# Shaping a minibinder for an Alteromonadales DNA-binding protein

A phenylalanine sits where a helix gives way to a loop on the target, a DNA-binding protein from Alteromonadales. Around it lies a largely hydrophobic site bordered by polar and charged side chains.

Target sequence: MSNKISTSQLAFELSLQFGAIVNIQDLAHLFGVKSKLDKQYIDTLRQKGLKTFKLVDSNKAPHLVLTYDFLEFIRNQMDNR

Starting sequence of the 93-residue binder: SFFNALKDPKVKKKVKKYQKEFSKEEPDLEVDDEEFINSLKLVGIVIALSGGDPEKAFEVIEDNLPDSKESRKYFRLKKRVVLKVLEEIEEEN

The two are predicted to dock like this:
């Protein structure tokens, strides 16, 4: 069963609920983490292909993720199985 | 789709019912009702990406869990609730 729904359509639906840009900590709920994700785990996700960015160059700035990039990350994980 | 089903108050009520029922087996796991629902919305998106295959979706989620007992317990609770709710939705149709 190949992909039936485009990533763009799902990103639109997800953006209506969570916004087009999300703090990576809000995505942690998918992975069962209620506390703050530590930097080491965030780096692991980035090494697996999750694209993240910051609006300002500061250690205190949150790691942000485009909803589209999150869905592509998950889709790529499925395709590599 | 499960993601859209979660918009229905009747489905949300089923989710809360089974979350509380199955949580009795994991008493150390603190679960907030609204956080749990939001987590299941994300699971629903992953299921949609899989072409409607919940088992494939759960395999991907499980492969990306942090290495902790809490995250695995929370994942197992989510999986049990989603599968039970999907079963009931299909039986009601």
């Amino acid at each position: 069963m190949s992909n039936k729904i485009s990533t763009s359509q799902l990103a639109f639906e997800l953006s209506l609920q969570f916004g087009a840009i999300v703090n990576i900590q809000d995505l942690a709920h998918l992975f069962g983490v209620k506390s703050k994700l530590d930097k080491q785990y965030i780096d692991t996700l980035r090494q697996k292909g999750l694209k993240t960015f910051k609006l300002v160059d500061s250690n205190k700035a949150p790691h942000l993720v485009l909803t589209y990039d999150f869905l592509e990350f998950i889709r790529n994980q499925m395709d590599n199985r | 789709s499960f993601f859209n089903a979660l918009k229905d108050p009747k489905v949300k009520k089923k989710v809360k019912k089974y979350q509380k029922e199955f949580s009795k087996e994991e008493p150390d796991l603190e679960v907030d009702d609204e956080e749990f629902i939001n987590s299941l919305k994300l699971v629903g998106i992953v299921i949609a990406l899989s072409g409607g295959d919940p088992e494939k979706a759960f395999e991907v989620i499980e492969d990306n869990l942090p290495d902790s007992k809490e995250s695995r317990k929370y994942f197992r609770l989510k999986k049990r609730v989603v599968l039970k709710v999907l079963e009931e939705i299909e039986e009601e149709n």

All structures here are models, and their implications for binding are estimates that no experiment has tested. Each round applies substitutions to the working design, the best binder so far, and is compared with it.

## The hydrophobic center

Binder helices 3 and 4 initially cover target L10, L30, F31, L71, I74 and M78. What happens when round 1 combines F3A in helix 1, L49F in helix 3, N64P in helix 4 and L65E in the following loop?

Result: The predicted effect is strongly negative, and no reliable binding arrangement emerges. Proline may disturb helix 4, and glutamate puts a charge where leucine touched target F31, but no single cause is isolated.

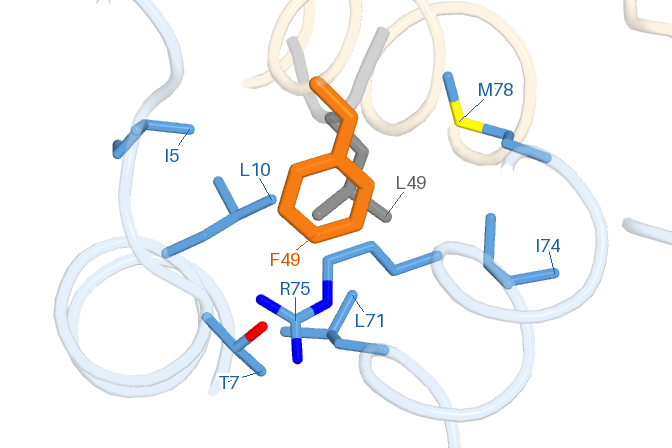
L49F near target L10, L71, I74 and M78, with the old side chain gray, the new one orange and target residues blue. Throughout, dashed lines are the polar contacts of just the one model drawn; the text goes by what most predictions agree on, which may be fewer bonds.

How does round 2 fare with E35N, I45V and L49A in helix 3, plus N64F?

Result: The ranking hardly moves, so the working design stays. Binder F64 trades a hydrogen bond to target K48 for added packing on target L27 and L45. Meanwhile, binder N35 loses the salt bridge to target K34, and A49 no longer reaches target L10, L71 or I74. Gains and losses may cancel.

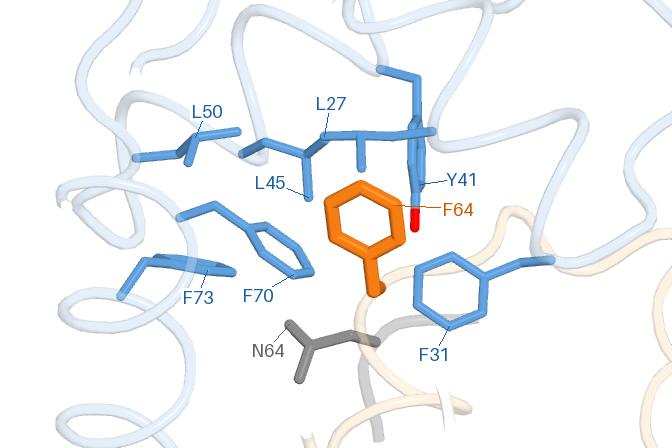
N64F near target L27, F31, Y41 and L45.

What does an aromatic ring do in helix 3, with L42F alone in round 3?

Result: The predicted effect is neutral, and leucine stays. The ring keeps target L30 and exchanges target F18 and L27 for F31 and F70, suggesting that either hydrophobic shape fits.

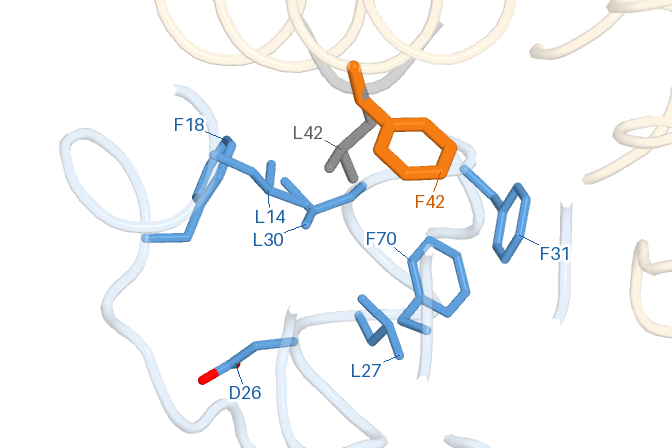
L42F near target F18, L30, F31 and F70.

Round 4 joins S39G, A48K and L49F in helix 3 with K56L in helix 4. How does it compare?

Result: It ranks about level and is set aside. Binder G39 loses serine's hydrogen bond to target H29, and L56 leaves target M78, while binder K48 reaches target I5. Binder F49 still covers target L10, L71 and M78, so this ring can be accommodated.

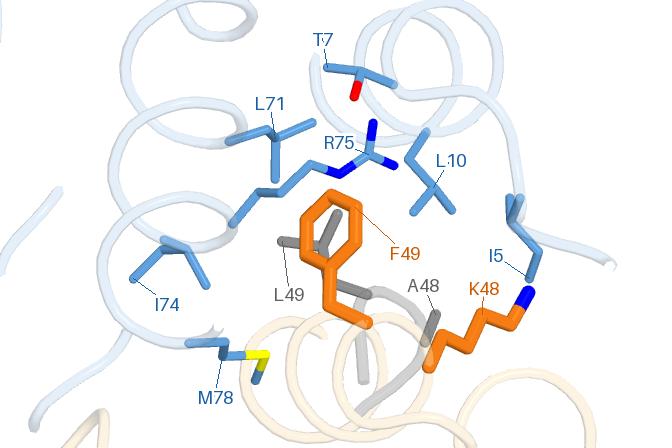
L49F and A48K near target I5, L10, L71 and M78.

## Helix 3 and its surroundings

Binder N38 only grazes target F18. What does N38K do in round 5?

Result: The modelled interface improves, and N38K enters the working design. Lysine packs on target F18, probably laying the hydrocarbon part of its long side chain against the ring. Binder K41 and I45 also gain packing on target Q17 and L10, respectively.

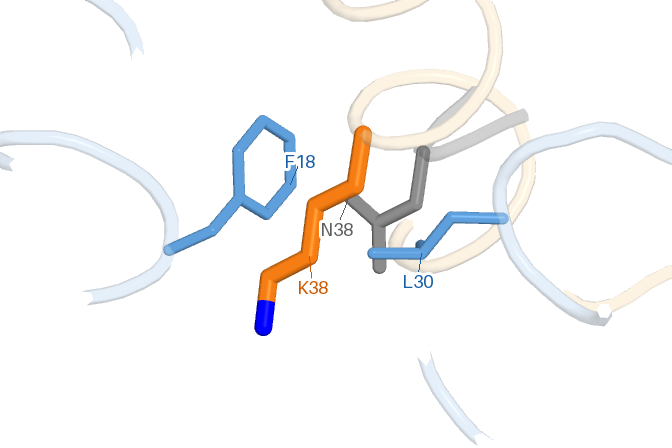
N38K near target F18 and L30.

What follows from S39M, V60E in helix 4, S68L in a loop and S71Y in helix 5 in round 6?

Result: The design ranks far lower, with no dependable model of the complex. Binder V60 had packed on target I74, M78 and R81. Burying a charge there could be costly, although the other substitutions may contribute.

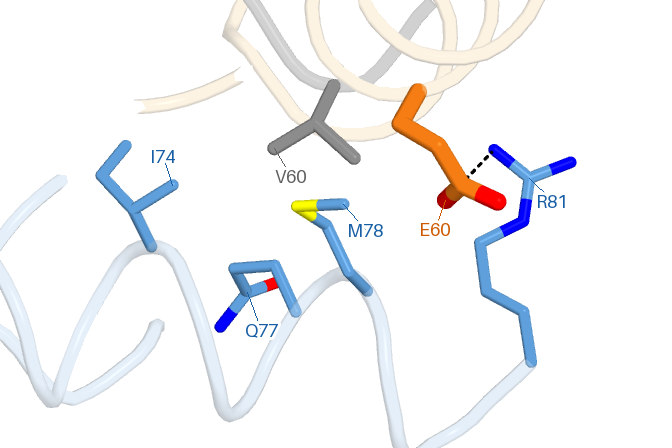
V60E near target I74, M78 and R81.

Round 7 alters only helix 3, through K38L, K41Y, I45V and L49Y. What is the effect?

Result: The set is computed to be unfavorable and is dropped. Binder L38 still packs on target F18, while binder Y41 lacks lysine's hydrogen bond to target Q17. Binder Y49 adds hydrogen bonds to target T7 and the L71 backbone. These mixed changes do not readily explain the decline.

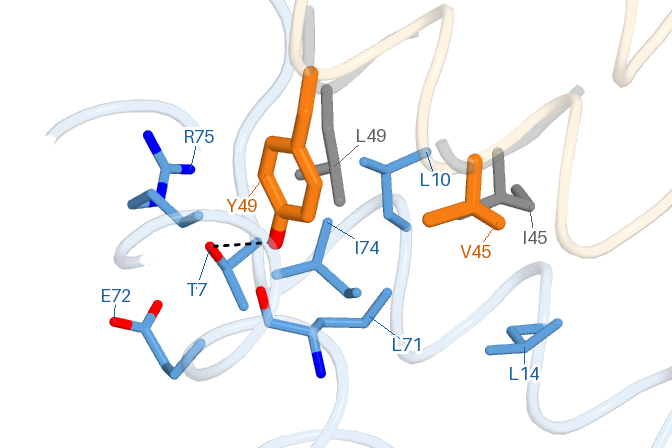
L49Y and I45V near target T7, L10, L14 and L71.

And what does K38P do alone in round 8?

Result: It is predicted to destabilize the complex, so lysine stays. Proline scarcely reaches target F18, and binder K41 loses its packing on target Q17. Short reach and proline's tendency to disrupt helices are both plausible causes.

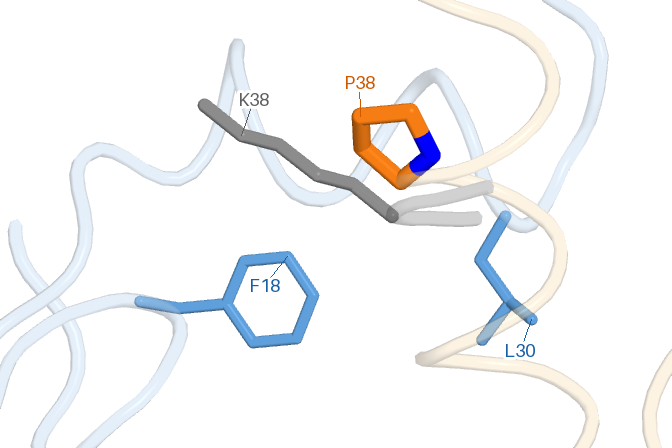
K38P near target F18 and L30.

## Helix 5 and the leucine of helix 3

Binder K78, in helix 5, hydrogen-bonds to the backbone of target L30 and F31. How does K78L fare in round 9?

Result: The predicted effect is positive, and K78L is carried forward. Leucine gives up those bonds and only brushes target L30, but binder V43 and Y74 gain packing on target F31. Removing a charge may let the binder settle around that ring.

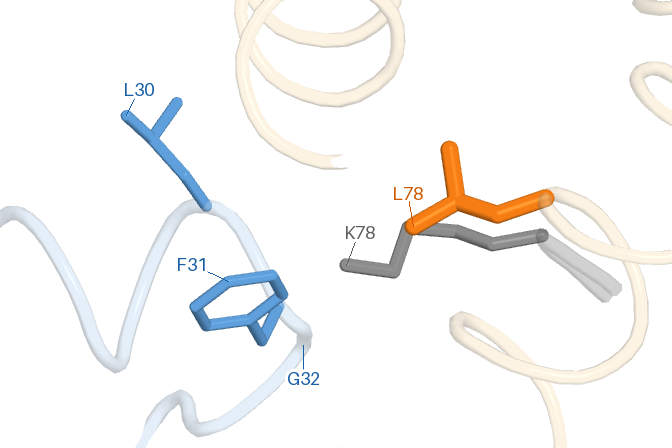
K78L near target L30, F31 and G32.

What happens when round 10 combines K38A and L49I with Y74D and F75E in helix 5?

Result: The design ranks much lower, and its placement on the target becomes uncertain. Binder Y74 and F75 both packed on target F31, which acids would suit poorly. Shortening binder K38 or reshaping L49 could also matter.

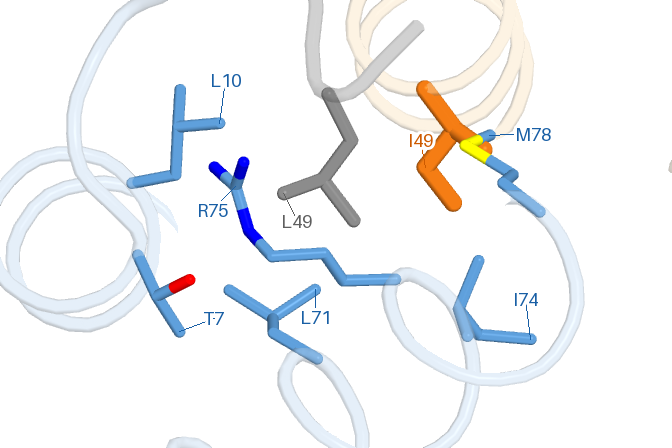
L49I, laid onto the earlier design's pose, near target L10, L71, I74 and R75.

Round 11 brings K41R, L49R, I61V in helix 4 and P66T in the following loop. Where does it rank?

Result: Far below the working design. Binder R49 forms a salt bridge with target E72, but loses target I74 and approaches the like charge of target R75. Binder T66 loses proline's packing on target V33, L37 and Y41. Either change may contribute.

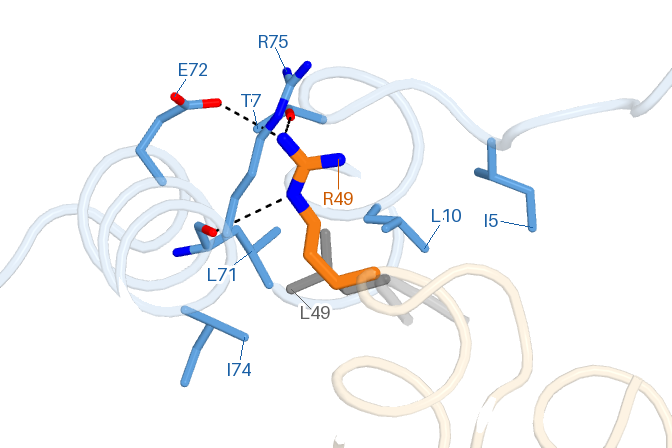
L49R near target L10, L71, E72 and R75.

## The rim and the outer face

What comes of K41Y, E59L in helix 4, and Y74R and L86I in helix 5 in round 12?

Result: The combination is predicted to stabilize the complex, and all four are kept. Binder Y41 hydrogen-bonds to target E13 and packs on Q17. Binder L59 replaces a salt bridge to target R81 with packing, and binder K7 gains a salt bridge to target E13. Binder R74 packs on target G32 and K34 despite the like charge, while I86 makes no lasting contact. Credit cannot be divided among them.

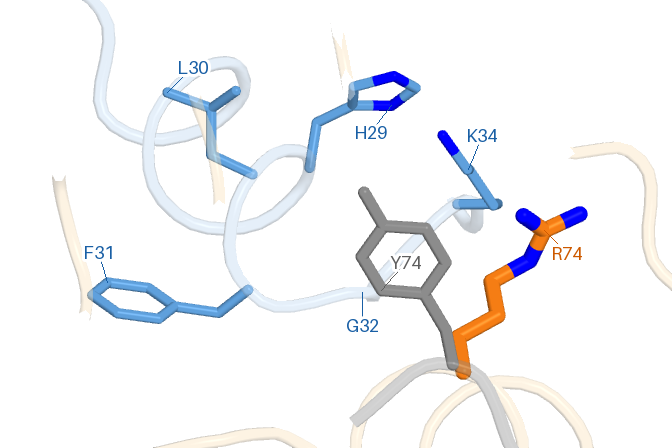
Y74R near target F31, G32 and K34.

Does I89L, farther along helix 5, matter in round 13?

Result: The predicted effect is negligible, and isoleucine stays. Neither side chain has a steady hold on the target.

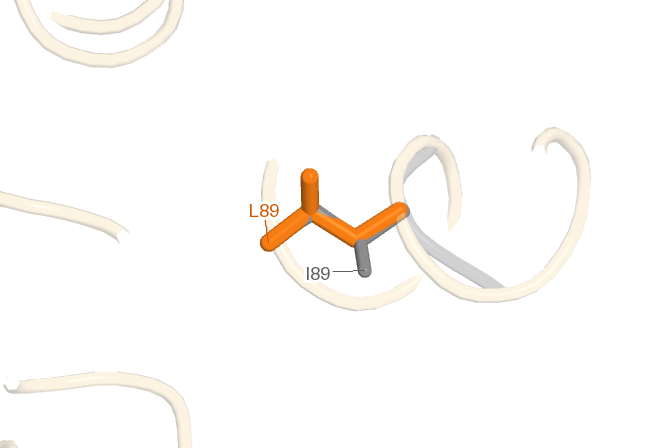
I89L, with no target residue close enough to be drawn.

## Where helices 3 and 4 meet the target

Binder A57, in helix 4, lightly touches target M78. What does A57Y do in round 14?

Result: The modelled interface deteriorates sharply, so alanine remains. Tyrosine reaches target F31, but binder L65 loses that ring and binder L49 loses target M78. The added bulk probably displaces its neighbors.

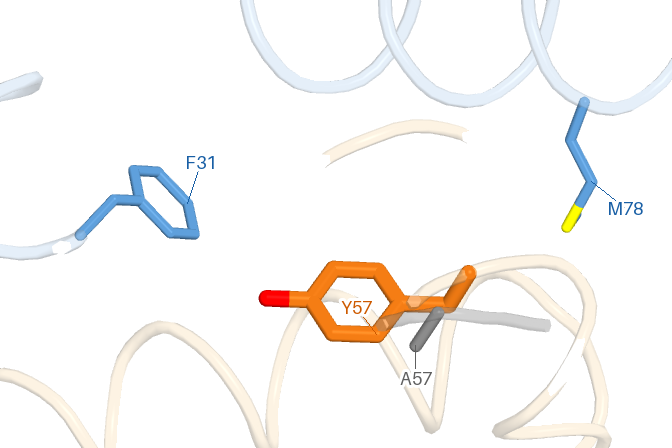
A57Y near target F31 and M78.

Binder S39 hydrogen-bonds to the backbone of target L30. How does S39L compare in round 15?

Result: The ranking is essentially unchanged, and serine is retained. Leucine packs on target H29 and L30, perhaps offsetting both the lost bond and binder E35's lost contact with target H29.

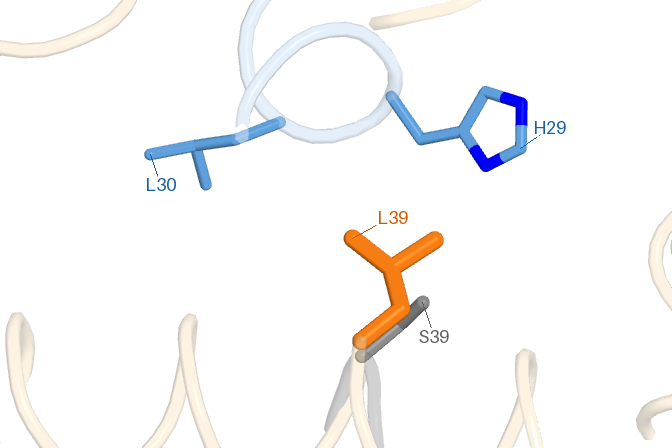
S39L near target H29 and L30.

What happens with F3I, V46A in helix 3, I61V and N64R in round 16?

Result: The set is computed to be highly unfavorable and is discarded. Binder I3 loses phenylalanine's packing on target I5, L10 and E13. Binder R64 exchanges target K48 and F73 for Q77. The smaller binder A46 and V61 may also loosen the center, though no substitution is tested alone.

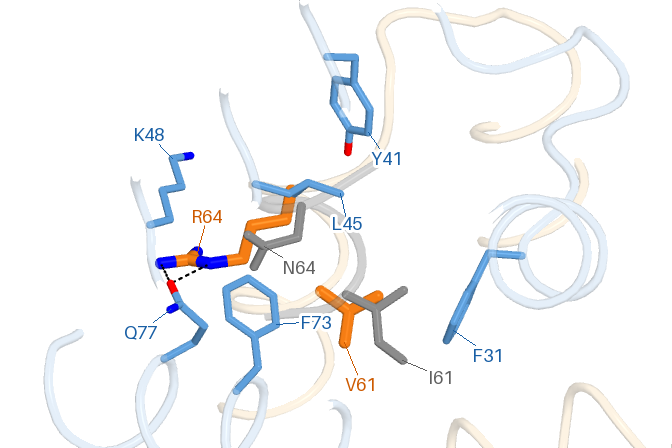
N64R and I61V near target F31, K48, F73 and Q77.

## What this target wants

The best design comes from round 12 and carries N38K, K41Y, E59L, Y74R, K78L and L86I. It ranks far above the start, with a confidently modelled interface.

Final sequence: SFFNALKDPKVKKKVKKYQKEFSKEEPDLEVDDEEFIKSLYLVGIVIALSGGDPEKAFLVIEDNLPDSKESRKRFRLLKRVVLKVIEEIEEEN

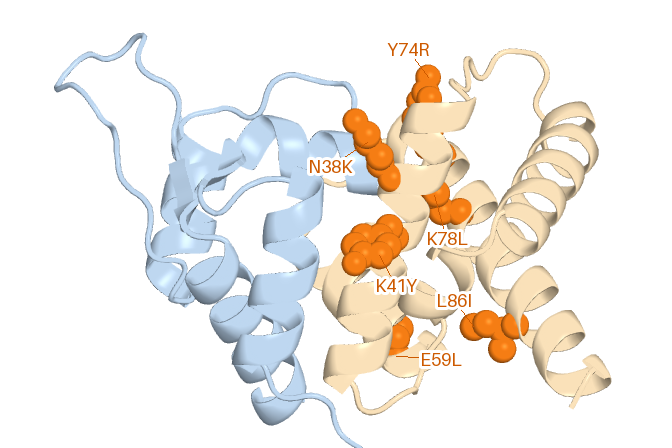
The final complex, with the target pale blue, the binder pale orange and side chains that differ from the start as orange spheres.

The predictions favor a hydrophobic center. Binder L42, V43, I61, L65, F75 and L78 surround target F31, while binder I45, L49 and V60 cover the patch formed by target L10, L71, I74 and M78. Single substitutions support a long side chain such as lysine at binder position 38, against target F18, and leucine over lysine at 78. Position 42 accepts leucine or phenylalanine, and 39 accepts serine or leucine.

At the rim, the favored design pairs binder K7 and Y41 with target E13, binder E35 with target K34, and binder D63 with target R81. Binder Y41, L59 and R74 are supported only as part of a group.

The models argue against a bulky ring at binder position 57 and proline at 38. Charges at 49, 60, 65 or 75 also warrant caution, though that evidence comes only from combined substitutions.